# A nanobody against a bacterial histidine kinase

The target is a bacterial histidine kinase, or one domain of it: MTQQYLVGELSLILGELQAVATNEAAVRDIARLRQEAETTPPAALSHVMKRAVELTNRVCSDTLERGDVATFAREVTICAELRELGVCAGLLEEDQTSDETGLS

The starting nanobody, numbered sequentially rather than by an antibody scheme: QVQLQESGGGLVQAGGSLRLSCAASGRTLSIIFMAWFRQTPGKEREFVAAIKWDSGKTLYADSVKGRLTISRGNAKNTVSLQMNVLKPDDTAVYYCAAMILNENGMGQYWGQGTQVTVSS

The two are predicted to dock like this:
Amino acid sequence: MTQQYLVGELSLILGELQAVATNEAAVRDIARLRQEAETTPPAALSHVMKRAVELTNRVCSDTLERGDVATFAREVTICAELRELGVCAGLLEEDQTSDETGLS
Amino acid sequence: QVQLQESGGGLVQAGGSLRLSCAASGRTLSIIFMAWFRQTPGKEREFVAAIKWDSGKTLYADSVKGRLTISRGNAKNTVSLQMNVLKPDDTAVYYCAAMILNENGMGQYWGQGTQVTVSS
Repeated sequence: MTQQYLVGELSLILGELQAVATNEAAVRDIARLRQEAETTPPAALSHVMKRAVELTNRVCSDTLERGDVATFAREVTICAELRELGVCAGLLEEDQTSDETGLS
Repeated sequence: QVQLQESGGGLVQAGGSLRLSCAASGRTLSIIFMAWFRQTPGKEREFVAAIKWDSGKTLYADSVKGRLTISRGNAKNTVSLQMNVLKPDDTAVYYCAAMILNENGMGQYWGQGTQVTVSS
């Protein structure tokens, strides 16, 4: 996966989240994170990815509390896309079976 | 490592009931919310219900309001979906999803799904 492709995909996914978010502080944080991703070297993108996941959870949690069904459903789907990108790029861990750690 | 395990699926006649459960396991975890989604072959995964862990706030898709009830289960880190007055349109694989904070940070997790089949 090329750096340009990864940053492009991350920016698109964050753009989807920005478009559905209704909290002004969240929208500003998303915009800032998109800009940060564009200027971050590949070796440091894991920090940006982790912050993206945290921000997405805050957005989902706030939307759930407000009771906006359609928006919440979309936000959870967007978070799934973000996680898949992070795993494919080696920036986030997948769940693993205990067999790998228990075999000494 | 966080794992979600669904249970309670099966075959039921229309008008019948089922109770699904999903248990989250792993070291030092705090659940933010849990949700149920469902999927039929050839269709996109669709939202069913969610519950926010701290407040107990619940959310339901319009298609299931009044028939399905999400609640925290009796066991620790467990969510239940009580499904009443089931219709053939409720036939799907039901997936549990959770947003969980653990020692590795905030993450979204999904179970492998449990089949619910409603016969006419």

Every structure and outcome here comes from computational prediction, and none has been measured.

## The binding face and its CDR3 edge

What happens to predicted affinity when Phe33→Tyr + Ile51→Pro + Leu59→Ile is introduced into the binder? It falls sharply. In the parent sequence, Phe33 of CDR1 rests against the target's Cys60, Leu64, Phe72 and Val76, a hydrophobic patch on its helices. Tyr33 keeps only Leu64 and Phe72, Ile59 in CDR2 loses the target's Gly67, and the whole binder shifts. Ile51 only grazes the target, but proline there may distort the strand supporting CDR2. We cannot separate these effects, and none of the mutations is kept.

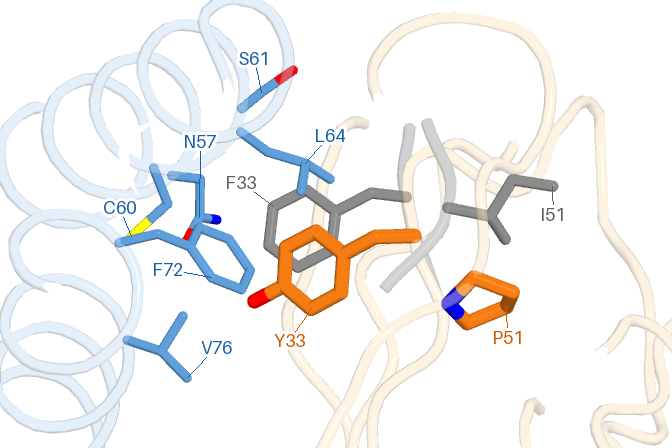
Phe33→Tyr + Ile51→Pro near target Cys60, Leu64, Phe72 and Val76, with old side chains gray, new ones orange and target residues blue. In every panel, a dashed line is a polar contact in that particular model; a bond that most other predictions lack is treated as absent in the text.

True or false: Gly107→Asn would cost the binder some of its predicted binding? False; it stays about the same. This CDR3 glycine only brushes the target's Val53, and asparagine adds an equally faint touch on the target's Asn57. Nearby, the backbone of binder Met106 gains a hydrogen bond to Asn57, and binder Trp110 reaches the target's Ala80. These additions bring no clear advantage, so glycine stays.

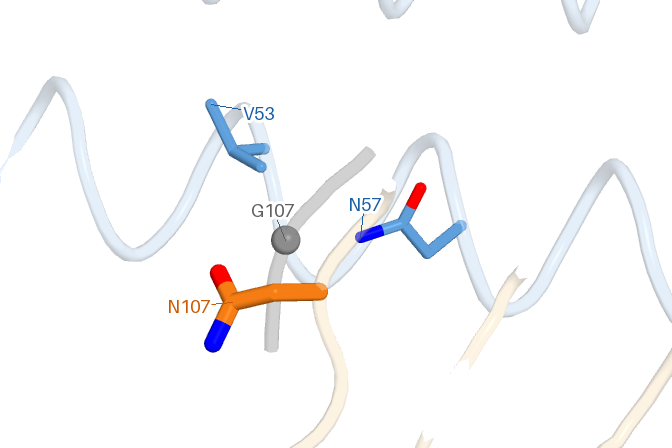
Gly107→Asn beside target Val53 and Asn57.

Does modelled binding survive Ala50→Tyr intact? No, it weakens severely. The methyl group of Ala50, in CDR2, fits against the target's Leu64 and Phe72. With tyrosine there, the binder cannot be placed on the target with confidence. The likely reason is that this spot has no room for a ring, and we keep alanine.

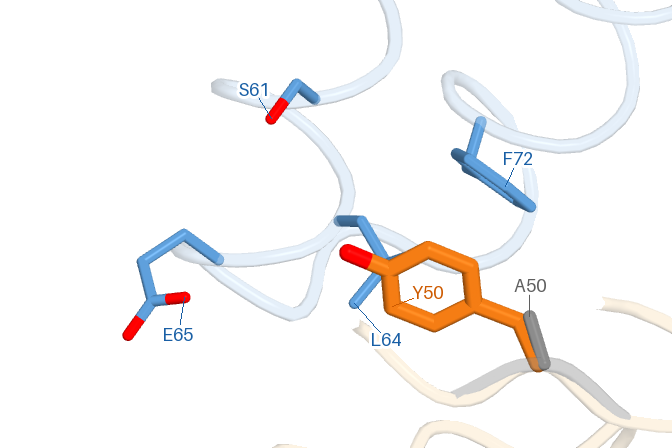
Ala50→Tyr laid onto the parent's pose, with target Ser61, Leu64, Glu65 and Phe72.

Can you tell whether Trp53→Phe + Met99→Ile + Met106→Leu damages the interface? Yes, predicted binding suffers. Binder position 53 makes no lasting contact with either ring. In CDR3, Ile99 lies against the target's Asn57 as methionine does, while Leu106 adds a backbone hydrogen bond to Asn57 and reaches the target's Arg58. Binder Lys52, however, loses touch with the target's Glu65. These contacts do not clearly explain the decline, and the mutant is set aside.

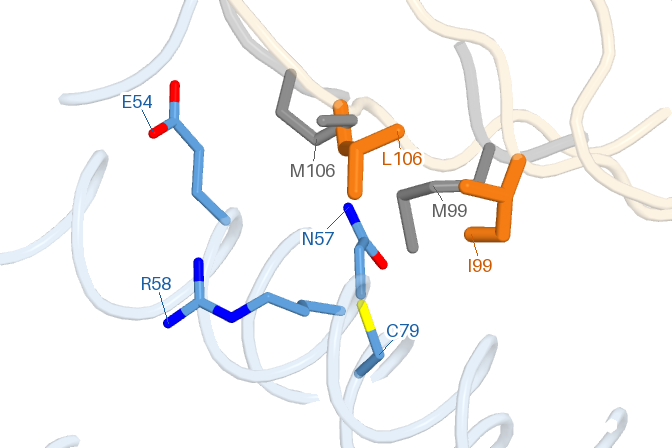
Met99→Ile + Met106→Leu with target Glu54, Asn57, Arg58 and Cys79.

## Around the target's Leu64 and Arg83

How would you categorise Lys52→Phe + Lys57→Met + Leu59→Phe: affinity-enhancing, affinity-reducing or affinity-neutral? Strongly affinity-reducing, by prediction. In the parent sequence, both CDR2 lysines lie along the target's Leu64 and Glu65, and Leu59 nestles among the target's Leu64, Gly67, Val69 and Phe72. The mutant has no reliable docked arrangement to inspect. Added bulk and more hydrophobic surface beside a glutamate are both plausible causes, and the parent sequence stands.

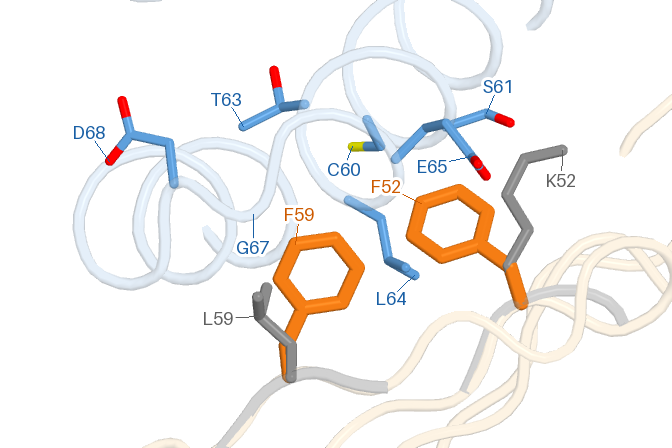
Lys52→Phe + Leu59→Phe laid onto the parent's pose, with target Ser61, Leu64, Glu65 and Gly67.

How would you describe the change in predicted affinity from Ser55→His + Lys57→Tyr + Leu59→Trp? It falls. The binder docks in a different way, with Trp59 taking over much of the hydrophobic patch that Phe33 covers in the parent sequence. Tyr57 moves to the target's Arg83 and Asp95, and His55 lacks serine's hydrogen bond to the target's Glu65. A large ring can make plenty of contact within a poorer complex, so we leave this mutant behind.

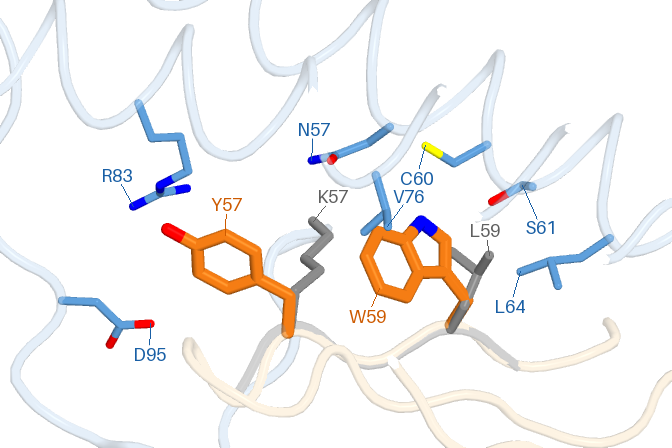
Lys57→Tyr + Leu59→Trp with the old binder laid onto the new pose, near target Cys60, Leu64, Val76, Arg83 and Asp95.

What happens to computed affinity with Leu59→Met + Gln108→Arg + Tyr109→His? It drops steeply. In the parent's CDR3, Gln108 hydrogen-bonds to the target's backbone at Val76 and Ala80, while Tyr109 merely skims the target's Asp95. Arginine may fit poorly where glutamine lies along the helix, or methionine may fill Leu59's niche less well. With no trustworthy placement for the mutant we cannot say which, and it goes no further.

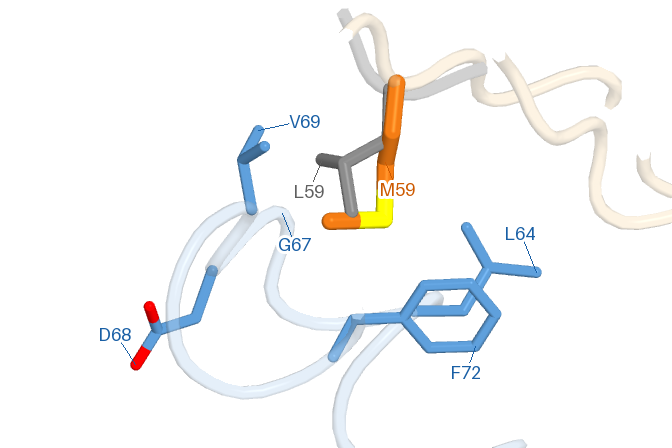
Leu59→Met among target Leu64, Gly67, Val69 and Phe72.

True or false: Tyr109→Lys would cost the binder some binding? False; predicted binding is retained. The binder trades a glancing contact with the target's Asp95 for a positive charge near the target's Arg83. Like charges repel, but a flexible lysine at the rim can probably turn toward water. With nothing clearly gained, tyrosine stays.

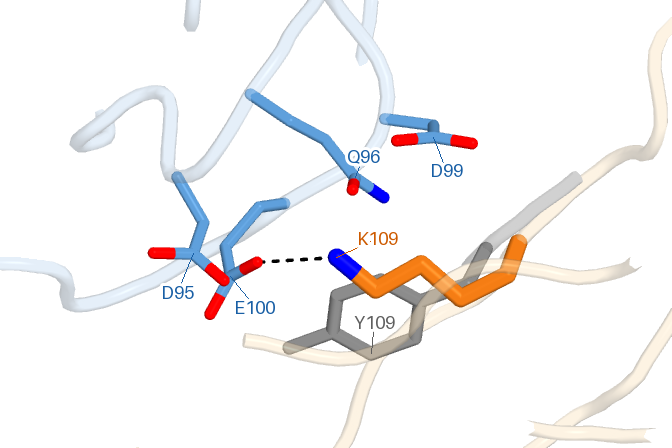
Tyr109→Lys with target Asp95, Gln96, Asp99 and Glu100.

## CDR1 and the target's helices

Does predicted binding survive Phe33→Tyr + Met99→Gly + Gln108→Leu intact? Yes, essentially intact. Binder Tyr33 hydrogen-bonds to the target's Asn57 and covers its Cys60, Ser61, Leu64 and Phe72, while Gly99 nearly lets go of Asn57. Leu108 gives up glutamine's hydrogen bonds but lies against the target's Val76, Cys79 and Ala80. Gains and losses may cancel. The mutant is not adopted, though it shows that tyrosine at 33 can be accommodated in some company.

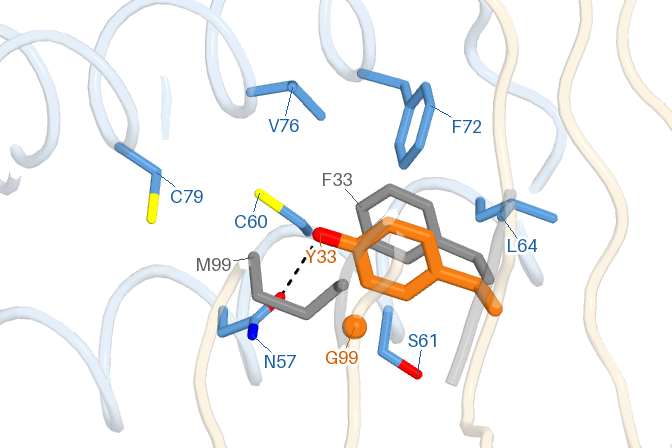
Phe33→Tyr + Met99→Gly with target Asn57, Cys60, Ser61, Leu64 and Phe72.

Can you tell whether Phe33→Arg + Ser55→Asp + Tyr109→Arg damages the interface? Yes, binding is predicted to suffer greatly. No dependable complex emerges, so we reason from the parent's. Arg33 would bring a charge onto the target's hydrophobic patch, and Asp55 would replace a hydrogen bond to the target's Glu65 with a repelling negative charge. Either could be costly, and the mutant is dropped.

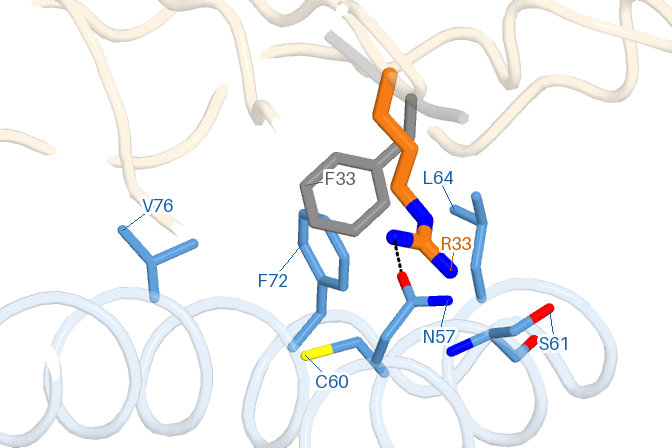
Phe33→Arg facing target Cys60, Leu64, Phe72 and Val76.

## The loops around the hydrophobic patch

Is Lys57→Tyr alone affinity-enhancing, affinity-reducing or affinity-neutral? Affinity-reducing, in the model. The binder's lysine suits its neighbours, offering a hydrocarbon stem to the target's Leu64 and a positive tip near the target's Glu65. Tyrosine leaves both for the target's Gly67. Binder Ser55 also loses its hydrogen bond to Glu65, and Phe33 slips off the target's Cys60. A new bond from the binder's Met106 backbone does not make up for this, so lysine stays.

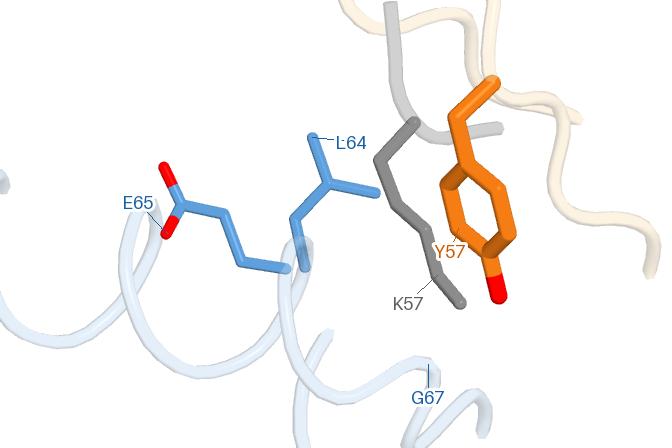
Lys57→Tyr with target Leu64, Glu65 and Gly67.

How does predicted affinity change with Gly107→Val? It falls. Valine grazes the target's Asn57 where glycine grazes its Val53. Elsewhere in the binder, the Met106 backbone bonds to Asn57, and Lys57 comes away from the target's Leu64. Since asparagine is tolerated at 107, valine's branching close to the backbone may strain the loop, though the local contacts do not show it. We keep glycine.

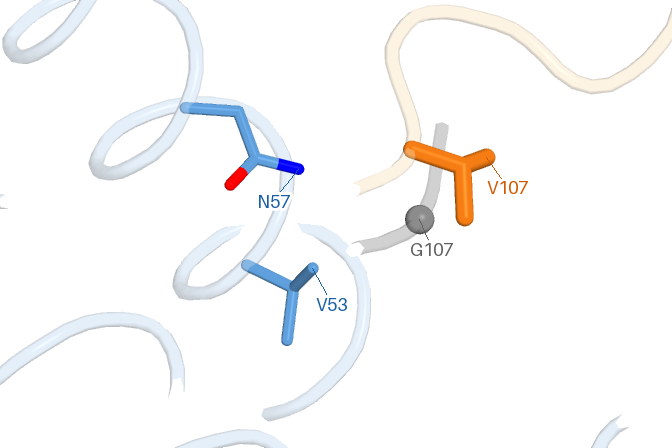
Gly107→Val beside target Val53 and Asn57.

What happens to modelled affinity when the binder receives Ala50→Pro + Ser55→His + Gly107→Lys? It falls a long way, and the binder's position becomes uncertain. Proline could deform the strand that holds Ala50 against the target's Leu64 and Phe72. Histidine removes the hydroxyl that bonds to the target's Glu65, and lysine adds bulk near its Val53. No single mutation can be blamed, and all are discarded.

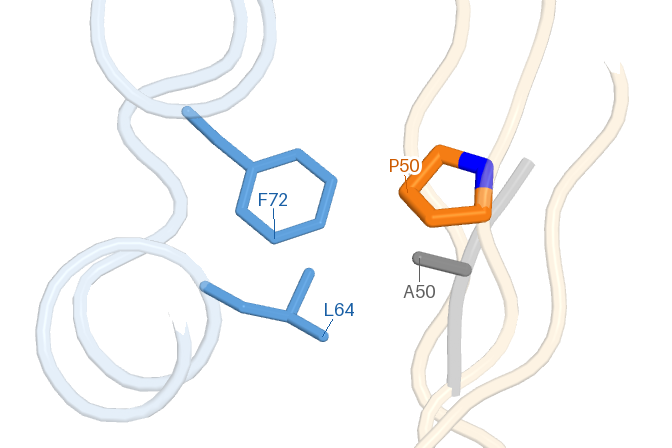
Ala50→Pro with target Leu64 and Phe72.

True or false: Leu29→Asp would cost the binder some of its binding? True, some predicted binding is lost. Neither residue at this CDR1 position holds a contact with the target, so the effect seems indirect. In the binder, Phe33 leaves target Cys60, Ser55 loses its bond to target Glu65, and Lys57 leaves target Leu64 while gaining a hydrogen bond to the Glu65 backbone. Perhaps leucine anchors CDR1 within the nanobody in a way a charged residue cannot. The parent sequence is unchanged.

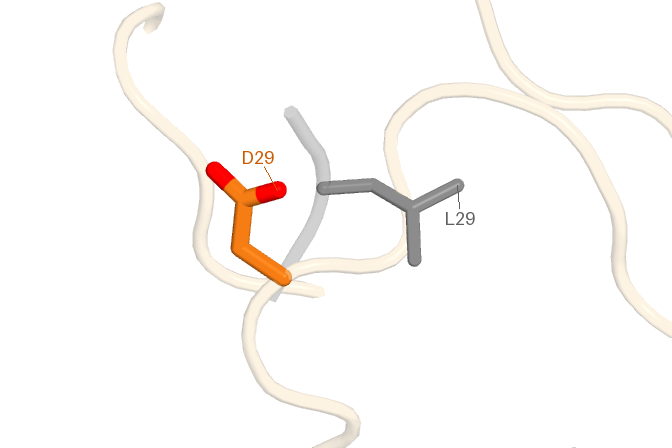
Leu29→Asp, with no target residue near enough to be drawn.

Does computed binding survive Ala50→Lys intact? No, it weakens drastically. As with tyrosine here, no credible docking is found. Lysine is flexible, but it is long and charged, and alanine's partners are the target's nonpolar Leu64 and Phe72. Together these single mutants suggest a tight space suited to a small side chain, and alanine remains.

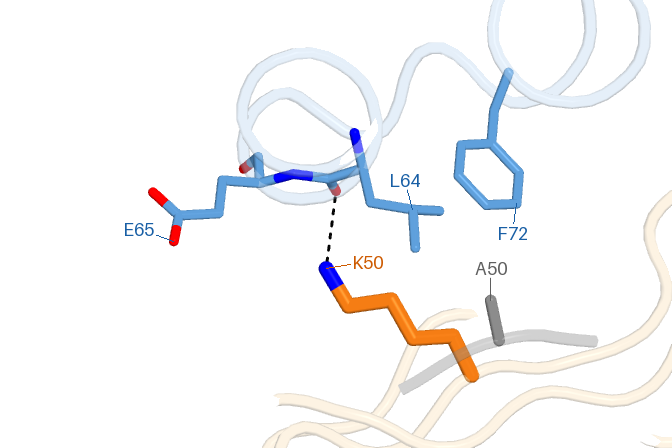
Ala50→Lys with target Leu64, Glu65 and Phe72.

## Facing the target's Glu65 and Asn57

Would you say that Lys57→Trp damages the interface? Yes, predicted binding suffers badly. Tryptophan still touches the target's Glu65 but loses its Leu64, and the binder shifts. Binder Lys52 also leaves Leu64, Leu59 leaves the target's Phe72, and the hydrogen bond from Ser55 to Glu65 breaks. Tyrosine at 57 breaks that same bond, which suggests that a ring here unsettles the rest of CDR2. Lysine is retained.

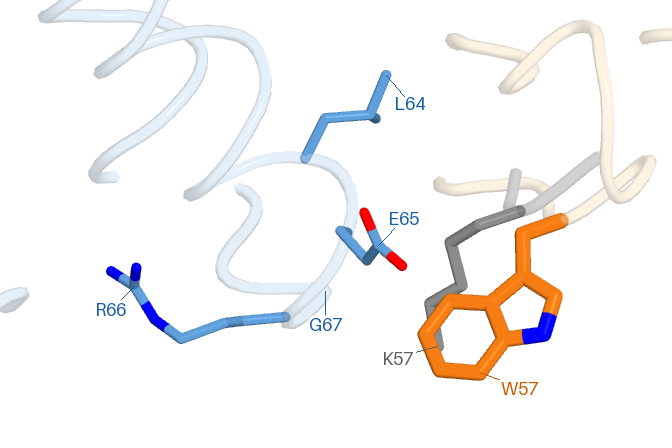
Lys57→Trp with target Leu64, Glu65, Arg66 and Gly67.

How would you categorise Lys52→Ser + Asp54→Ser + Met106→Leu: enhancing, reducing or neutral? It is predicted to be affinity-enhancing. In the parent sequence, Asp54 puts a negative charge close to the target's Glu65, and serine removes it. Ser52 gives up lysine's packing along the target helix and hydrogen-bonds directly to Glu65. In CDR3, Leu106 keeps the target's Asn57 and adds its Arg58.

Relieving repulsion while supplying a hydrogen-bond donor is an appealing explanation, but none of these mutations is tested alone. All three are carried forward as the new parent sequence.

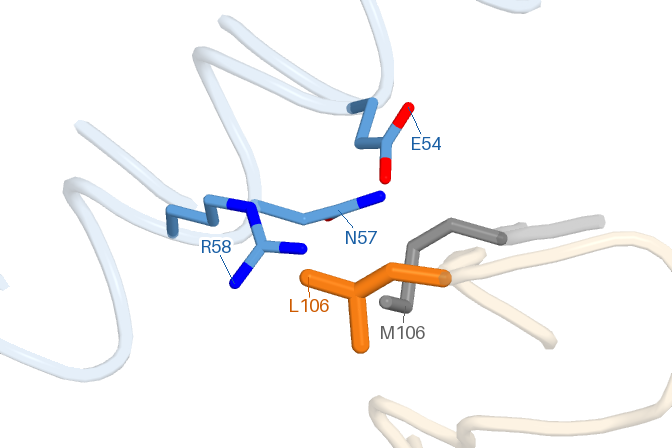
Met106→Leu with target Glu54, Asn57 and Arg58.

How would you describe the change in predicted affinity from Ser55→Tyr? It falls. The binder's serine hydrogen-bonds to the target's Glu65, which tyrosine hardly touches. Both have a hydroxyl, but tyrosine probably holds it too far from the backbone to serve. Binder Phe33 and Leu106 also lose the target's Ser61 and Arg58, respectively, and we keep serine.

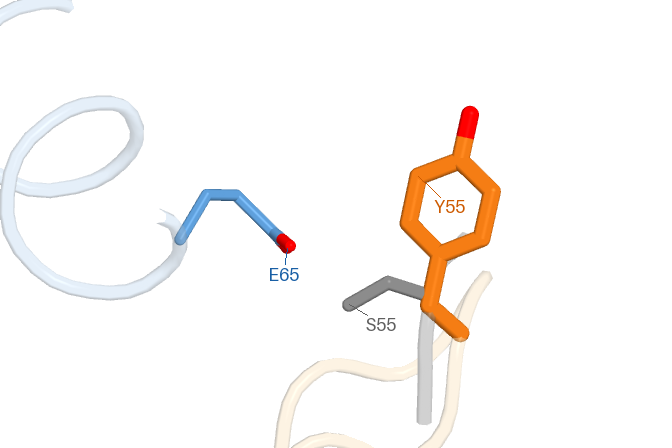
Ser55→Tyr beside target Glu65.

What happens to predicted affinity when Met99→Ser is introduced? It rises. The binder's methionine simply leans on the target's Asn57, whereas serine hydrogen-bonds to it, which the isoleucine and glycine seen earlier have no side-chain group to do. Other binder residues settle in as well: Phe33 meets target Val76, Ser52 meets target Leu64, and the Asn104 backbone bonds to target Lys50. A small polar residue probably both suits the asparagine and lets the surfaces close together. This mutation is kept.

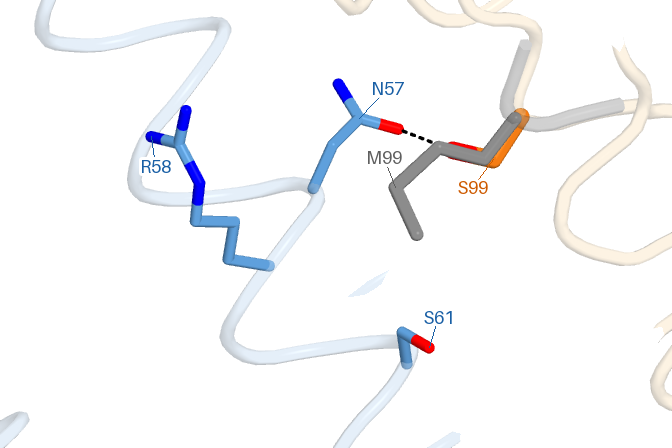
Met99→Ser with target Asn57, Arg58 and Ser61.

## The whole interface

The best design carries Lys52→Ser + Asp54→Ser + Met99→Ser + Met106→Leu. Its interface is modelled with confidence, and it is predicted to bind far better than the starting nanobody.

Its sequence is: QVQLQESGGGLVQAGGSLRLSCAASGRTLSIIFMAWFRQTPGKEREFVAAISWSSGKTLYADSVKGRLTISRGNAKNTVSLQMNVLKPDDTAVYYCAASILNENGLGQYWGQGTQVTVSS

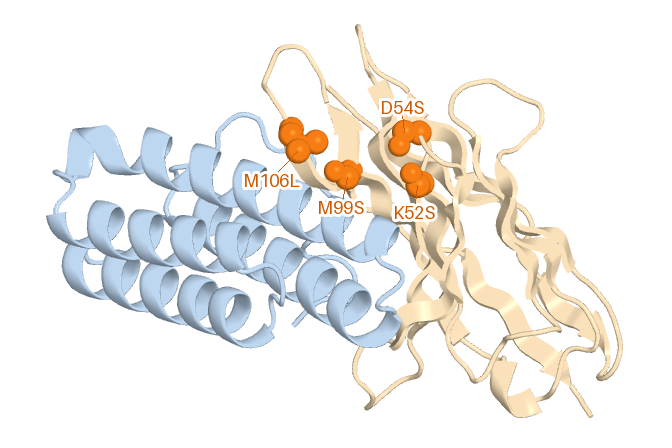
The whole final complex, with the target pale blue, the binder pale orange and the side chains that differ from the start as orange spheres.

So what does this target want from a binder? The predictions favor a close-fitting hydrophobic centre over the target's Leu64, Val69, Phe72 and Val76. The binder supplies it with an aromatic ring at 33, a small alanine at 50 and leucine at 59, supported by the unchanged framework residues Phe37, Phe47 and Trp110. The evidence is firmest for position 50, since 33 and 59 change only alongside other mutations.

Around that centre, they favor small polar partners. The target's Glu65 takes hydrogen bonds from binder serines at 52 and 55, with a neutral residue at 54 and lysine at 57 alongside. The target's Asn57 pairs with serine at binder position 99 and lies against leucine at 106. Binder Gln108 bonds to the target's helical backbone, although leucine is tolerated there in one combination.

The predictions argue against large side chains at binder position 50, aromatic rings at 55 or 57, valine at 107 and aspartate at 29, even though that last position lies off the interface. Less certainly, because the evidence comes from combined mutations, they also disfavor proline at 50 or 51, a charge at 33, and acidic residues facing the target's Glu65.